Student: The target is an HPr-rel-A system PqqD family protein from Rhodoferax koreense: MSLWSRAGSGEHVYREWPDEDHAVVYDAASGSTHLVELLGMEVLQLLESSPRTPAEIAEVLAARFDEQDGPAIVEYIKTTLLQLQDAGLVVSKSL

The starting nanobody is: EVQLVESGGGVVQPGGSLRLSCVASRIRVSVNSFAWYRQTPGNQRDWLATIYESGSTDYADSVKGRFTVSRDNAKNTVYLQMNSLRPEDTALYYCRDRLLGYWGQGTLVTVSS

Tutor: The structures, and every verdict on whether binding rises, falls or holds, are computed rather than measured.

Student: Numbering each chain sequentially, the first design swaps E53N in the nanobody's CDR2. What does that do?

Tutor: E53 sits near the target's E42, acid beside acid. The design ranks about level with the start, so the swap is dropped. N53 only grazes target R64, and the binder's R28 loses its hydrogen bond to the target's A63 backbone. Relieving the like-charge pairing brings no apparent net benefit.

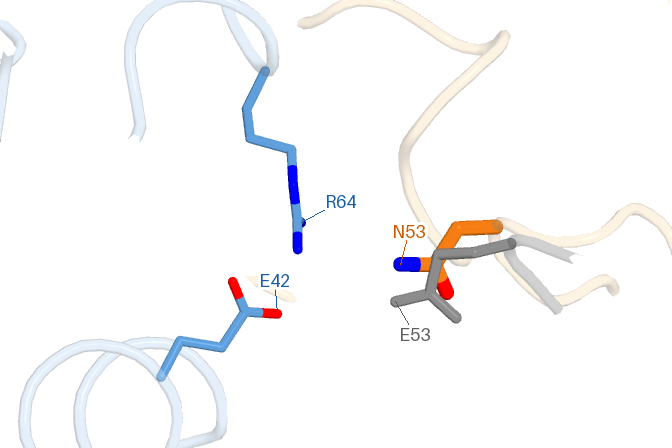
E53N near E42 and R64, with the old side chain gray, the new one orange and target residues blue. Only one of the repeated predictions is pictured each time, with dashes for its possible hydrogen bonds; only those that persist from model to model count as bonds in the text.

Student: What about N32G in CDR1 with L99I in CDR3?

Tutor: N32 hydrogen-bonds to target R64 and lies against it. L99 nestles against the target's L39, R64 and F65, pairing backbones with L39. The predicted loss is large, and the complex can no longer be modelled reliably. Glycine removes a bonding side chain and isoleucine branches closer to the backbone, so either could be responsible.

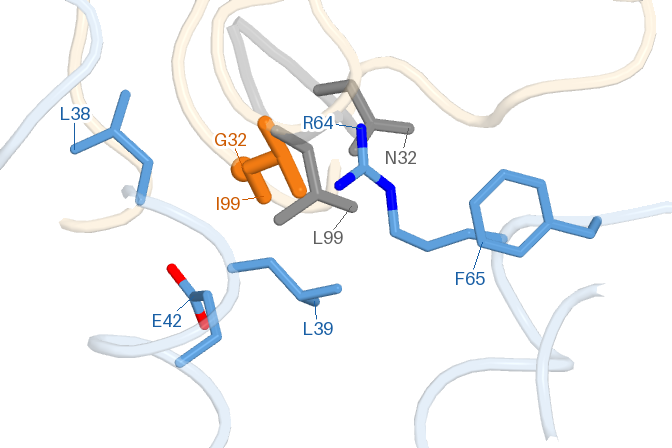
N32G and L99I with target L38, L39, E42, R64 and F65.

Student: And R98E with L99M, both in CDR3?

Tutor: Next to L99, R98 forms a salt bridge with target E16, bonds to the W17 backbone and rests on L38. This pair is predicted to destabilize the complex severely, leaving no trustworthy arrangement. Glutamate could plausibly repel E16, though methionine may share the blame.

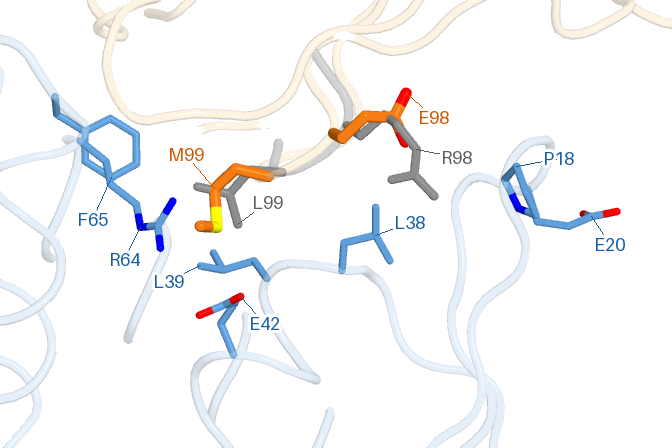
R98E and L99M with target P18, E20, L38, L39 and F65.

Student: How do R26L and I27L fare in CDR1?

Tutor: R26 only brushes the target's F65, D66 and D69, while I27 leans on F65. The score hardly moves, and neither swap stays. L26 reaches F65, D69 and Y76 and pairs backbones with D66, and L27 still meets F65. The binder's E53 gains a salt bridge to target R64, but L99 loses touch with that arginine, so the changes may offset each other.

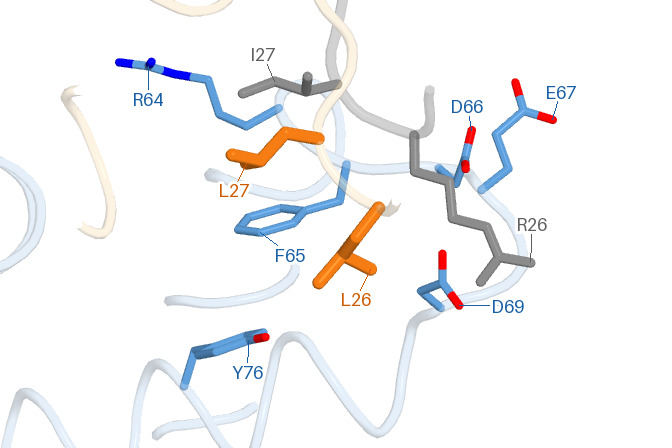
R26L and I27L with target F65, D66, D69 and Y76.

Student: What happens with Y52N in CDR2?

Tutor: Y52 lies against P18 in a target loop. The variant is predicted to bind more tightly and becomes the working design. N52 itself has no lasting contact with the target, but the binder's R98 now rests on P18, and its framework Y37 hydrogen-bonds to target D21. Removing the bulky ring may let this loop settle better against the nanobody.

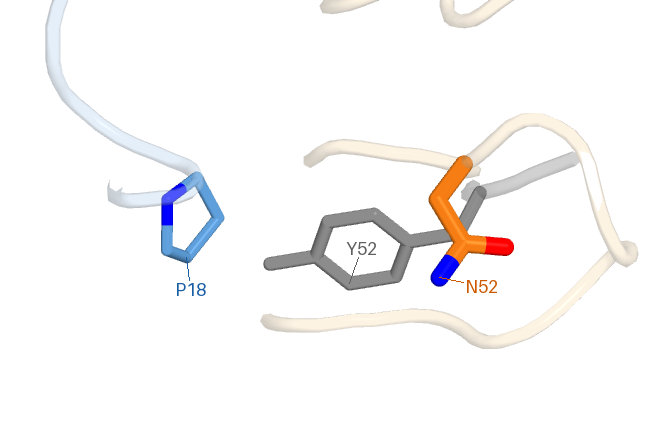
Y52N beside target P18.

Student: With N52 in place, what does R26K do?

Tutor: R26 now pairs backbones with target D66 and forms a salt bridge with D69. Predicted binding is essentially unchanged, so arginine stays. Lysine reproduces both interactions, as one might expect of another long, positive side chain.

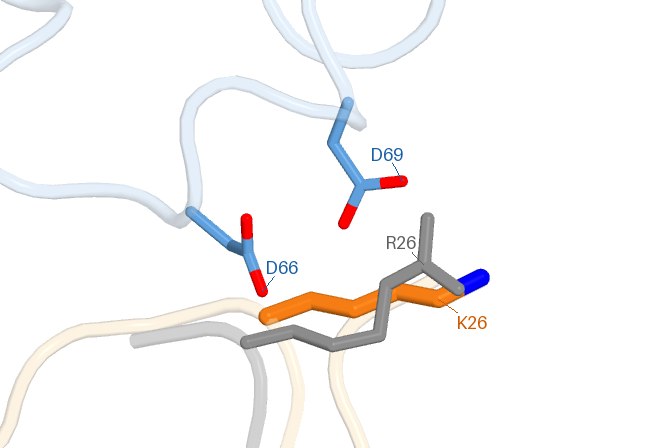
R26K with target D66 and D69.

Student: And R28W, also in CDR1?

Tutor: R28 pairs backbones with target R64 and lies along R64 and F65. The result is roughly a tie, and the working design stands. Tryptophan keeps those contacts, reaches D66 and bonds to the F65 backbone. A large aromatic evidently fits, but extra contact need not raise the ranking.

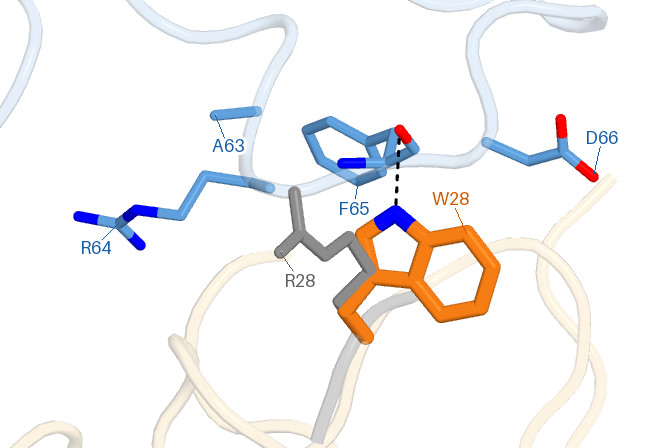
R28W with target R64, F65 and D66.

Student: Suppose R28Q is combined with L99G?

Tutor: Both residues touch the target's R64 and F65, and L99 also meets L39 and E42. The design is far inferior by the score, with no dependable model of the complex. Glycine strips away a hydrophobic side chain and loosens CDR3, a likely cause, although the effect of Q28 cannot be separated.

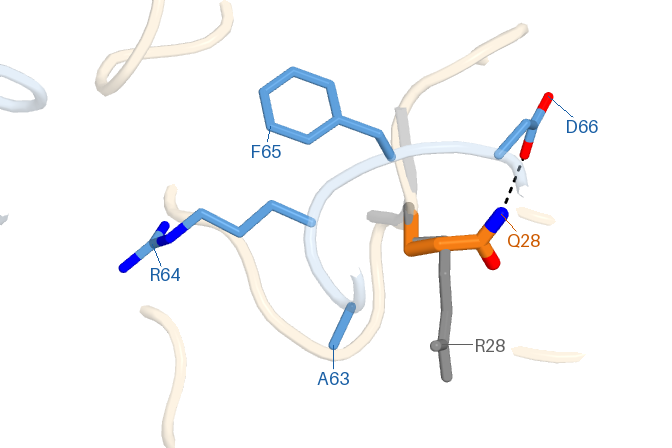
R28Q with target A63, R64, F65 and D66.

Student: What about I27R alone?

Tutor: I27 offers CDR1 a nonpolar contact with target F65. The swap ranks lower and is discarded. Arginine still touches F65 and adds a hydrogen bond to the R64 backbone, while the binder's R28 loses its packing against R64. Other contacts appear, including binder Y102 against target Y76, so the contacts do not clearly explain the drop.

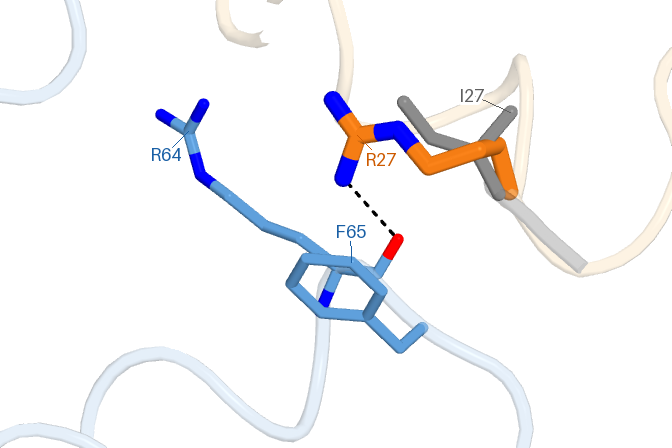
I27R with target R64 and F65.

Student: How does R26K do together with L100M in CDR3?

Tutor: R26 has its links to target D66 and D69, and L100 sits against F65 and Y76. This is a predicted gain, and both swaps join N52 in the working design. M100 touches L39 as well as F65 and Y76, while K26 forms its salt bridge with E67. The binder's V31 and E53 gain bonds to target R64, though I27 leaves F65. Since R26K alone made little difference, flexible methionine fitting the hydrophobic patch is the likelier cause, perhaps helped by the lysine.

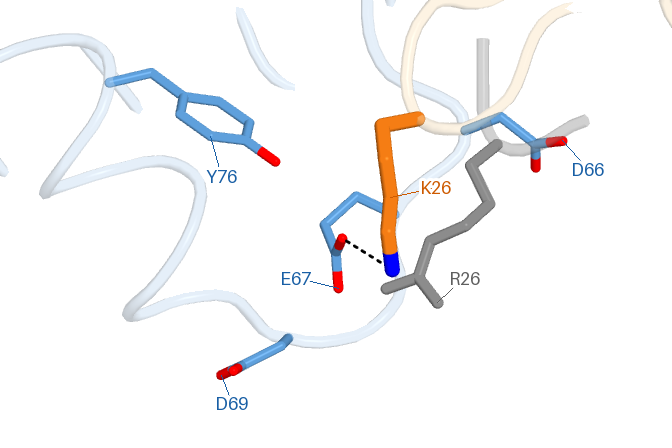
R26K with target D66, E67, D69 and Y76.

Student: What follows from K26R with R28L?

Tutor: K26 pairs with target E67, and R28 now has a salt bridge to D66 and hydrogen bonds to the A63 and F65 backbones. The model predicts weaker binding, so neither swap is kept. R26 turns to D69, while L28 lies against R64 and F65 without that salt bridge or those hydrogen bonds. The binder's V31 and E53 also lose their bonds to R64. Lost polar contacts may explain it, but the swaps are not tested separately.

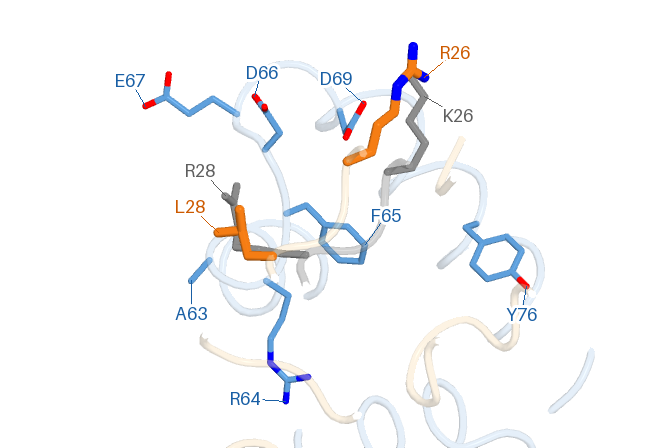
K26R and R28L with target R64, F65, D66, E67 and D69.

Student: And G101W in CDR3?

Tutor: G101 makes only glancing contact with target E37. The design ranks far lower. Tryptophan lies against D21, H22 and E37 and bonds to the D21 backbone, but the binder's R96 loses its own bond to that backbone and its salt bridge to E37. R98 loses its salt bridge to target E16 too. The ring seems to displace more valuable interactions than it supplies.

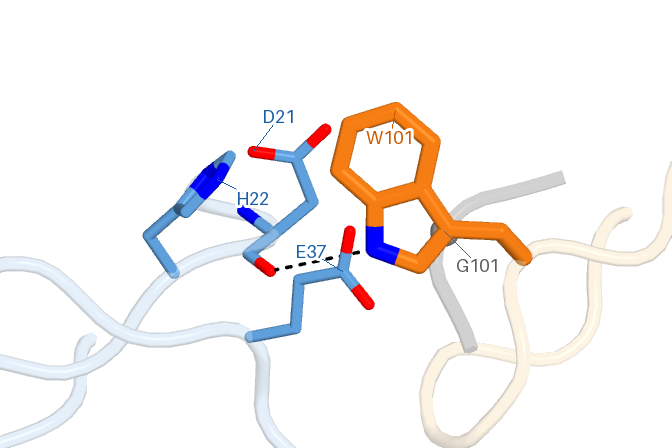
G101W with target D21, H22 and E37.

Student: What if R96K comes with G101R?

Tutor: In CDR3, R96 links the target's D21 and E37, with G101 just beside E37. The pair is inferior by the score. K96 forms a salt bridge with D21, and R101 with both acids, yet the binder's Y37 loses its bond to D21, and V31 and E53 lose theirs to R64. Crowding at 101 would fit both this and the tryptophan result, though K96 may contribute.

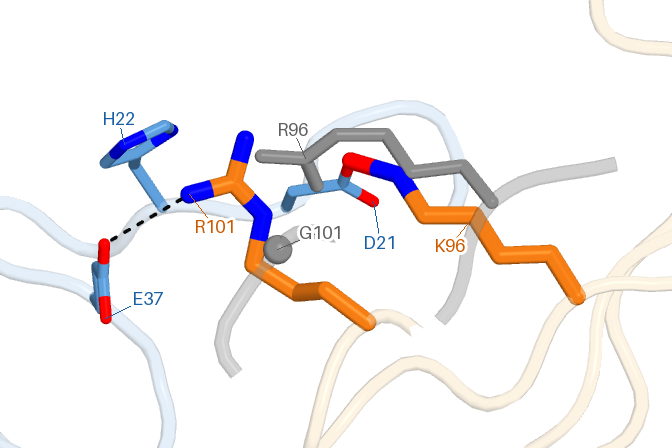
R96K and G101R with target D21, H22 and E37.

Student: How about V31P in CDR1 with M100L?

Tutor: V31 touches target R64 and bonds to it through its own backbone, while M100 covers L39, F65 and Y76. A large loss is predicted. L100 reaches the same residues, and P31 still touches R64, but proline has no backbone NH to donate and that bond disappears. The binder's K26 and R28 also lose bonds to the target backbone. Proline may distort CDR1, although giving up methionine could cost something too.

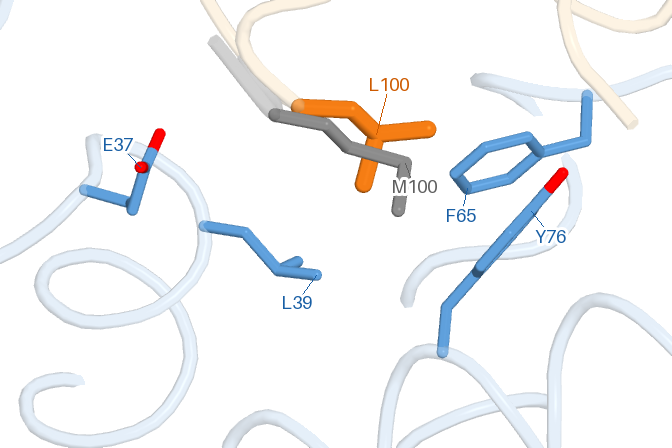
V31P and M100L, showing M100L with target L39, F65 and Y76.

Student: What does T50S do in CDR2?

Tutor: T50 rests on target P18 and hydrogen-bonds to its backbone. The ranking holds about steady, and threonine stays. Serine keeps both interactions, suggesting that the methyl group is dispensable.

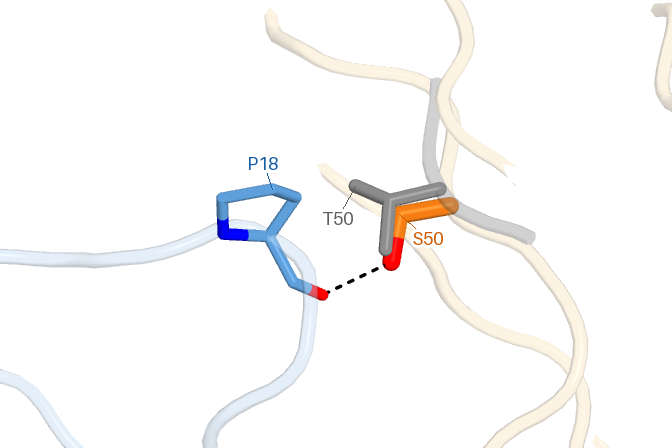
T50S beside target P18.

Student: And K26V with M100F?

Tutor: K26 holds target E67 by charge, and M100 lies on the L39, F65 and Y76 patch. The design is predicted to bind much more weakly. V26 keeps the backbone pairing with D66 and touches D69, but has no salt bridge. F100 meets L39, I73 and Y76 while missing F65, which the binder's L99 also loses. The rigid ring may shift CDR3, but the lost charge could matter as well.

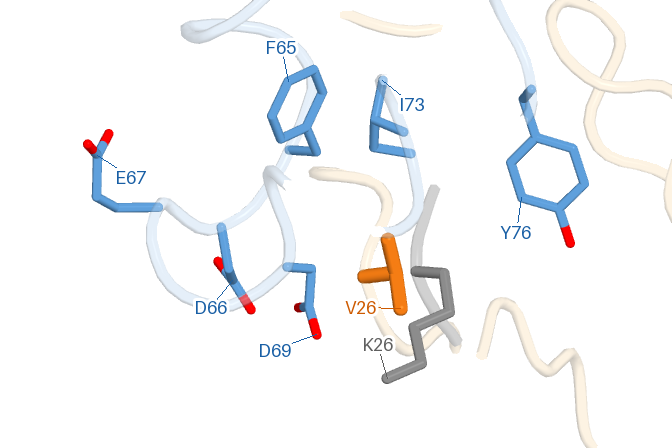
K26V and M100F, showing K26V with target D66, E67 and D69.

Student: What about L99N by itself?

Tutor: L99 pairs backbones with target L39 and fits against L39, R64 and F65. Asparagine is predicted to destabilize the complex greatly, and no reliable binding arrangement emerges. It is close to leucine in size but polar, which suggests that this site needs a hydrophobic side chain. The designs with isoleucine, methionine or glycine here also ranked far lower, though each carried a second swap.

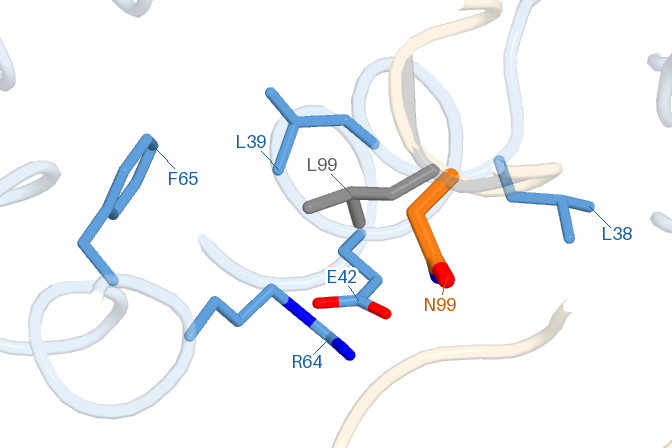
L99N with target L38, L39, E42, R64 and F65.

Student: Which design comes out best overall?

Tutor: The working design, carrying R26K, Y52N and L100M. It ranks far above the start, and its interface is confidently predicted: EVQLVESGGGVVQPGGSLRLSCVASKIRVSVNSFAWYRQTPGNQRDWLATINESGSTDYADSVKGRFTVSRDNAKNTVYLQMNSLRPEDTALYYCRDRLMGYWGQGTLVTVSS

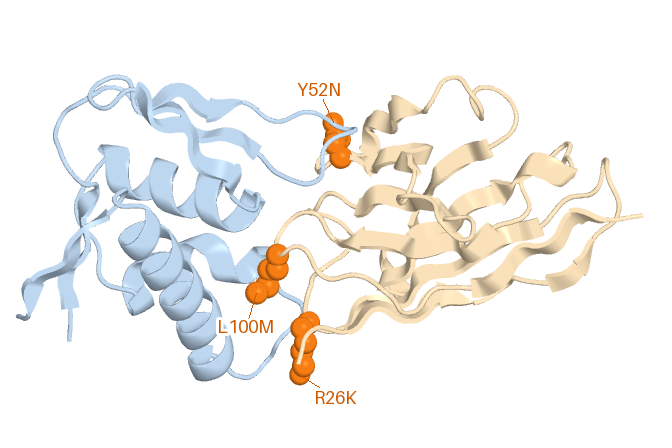
The final complex, target pale blue and binder pale orange, with side chains that differ from the start as orange spheres.

Student: So what does this target want from a binder?

Tutor: The predictions favor hydrophobic CDR3 side chains on the target's L39, F65 and Y76 patch: leucine at 99 and probably methionine at 100. Beside them, the binder's R96 and R98 answer the acidic loop residues E37, D21 and E16.

In CDR1, the favored design grips the target's stretch from A63 to E67, largely along its backbone, using K26, R28, V31 and N32. Positive side chains at 26 and 28 suit the nearby acids, although earlier designs tolerate leucine at 26 or tryptophan at 28. Around target P18, the binder's W47, D58 and a small hydroxyl side chain at 50 supply the contacts, with asparagine preferred over tyrosine at 52.

The predictions argue against a polar residue at 99, bulk at 101 and arginine at 27. On the weaker evidence of paired swaps, they also discourage an acid at 98, proline at 31, glycine at 32 and phenylalanine at 100.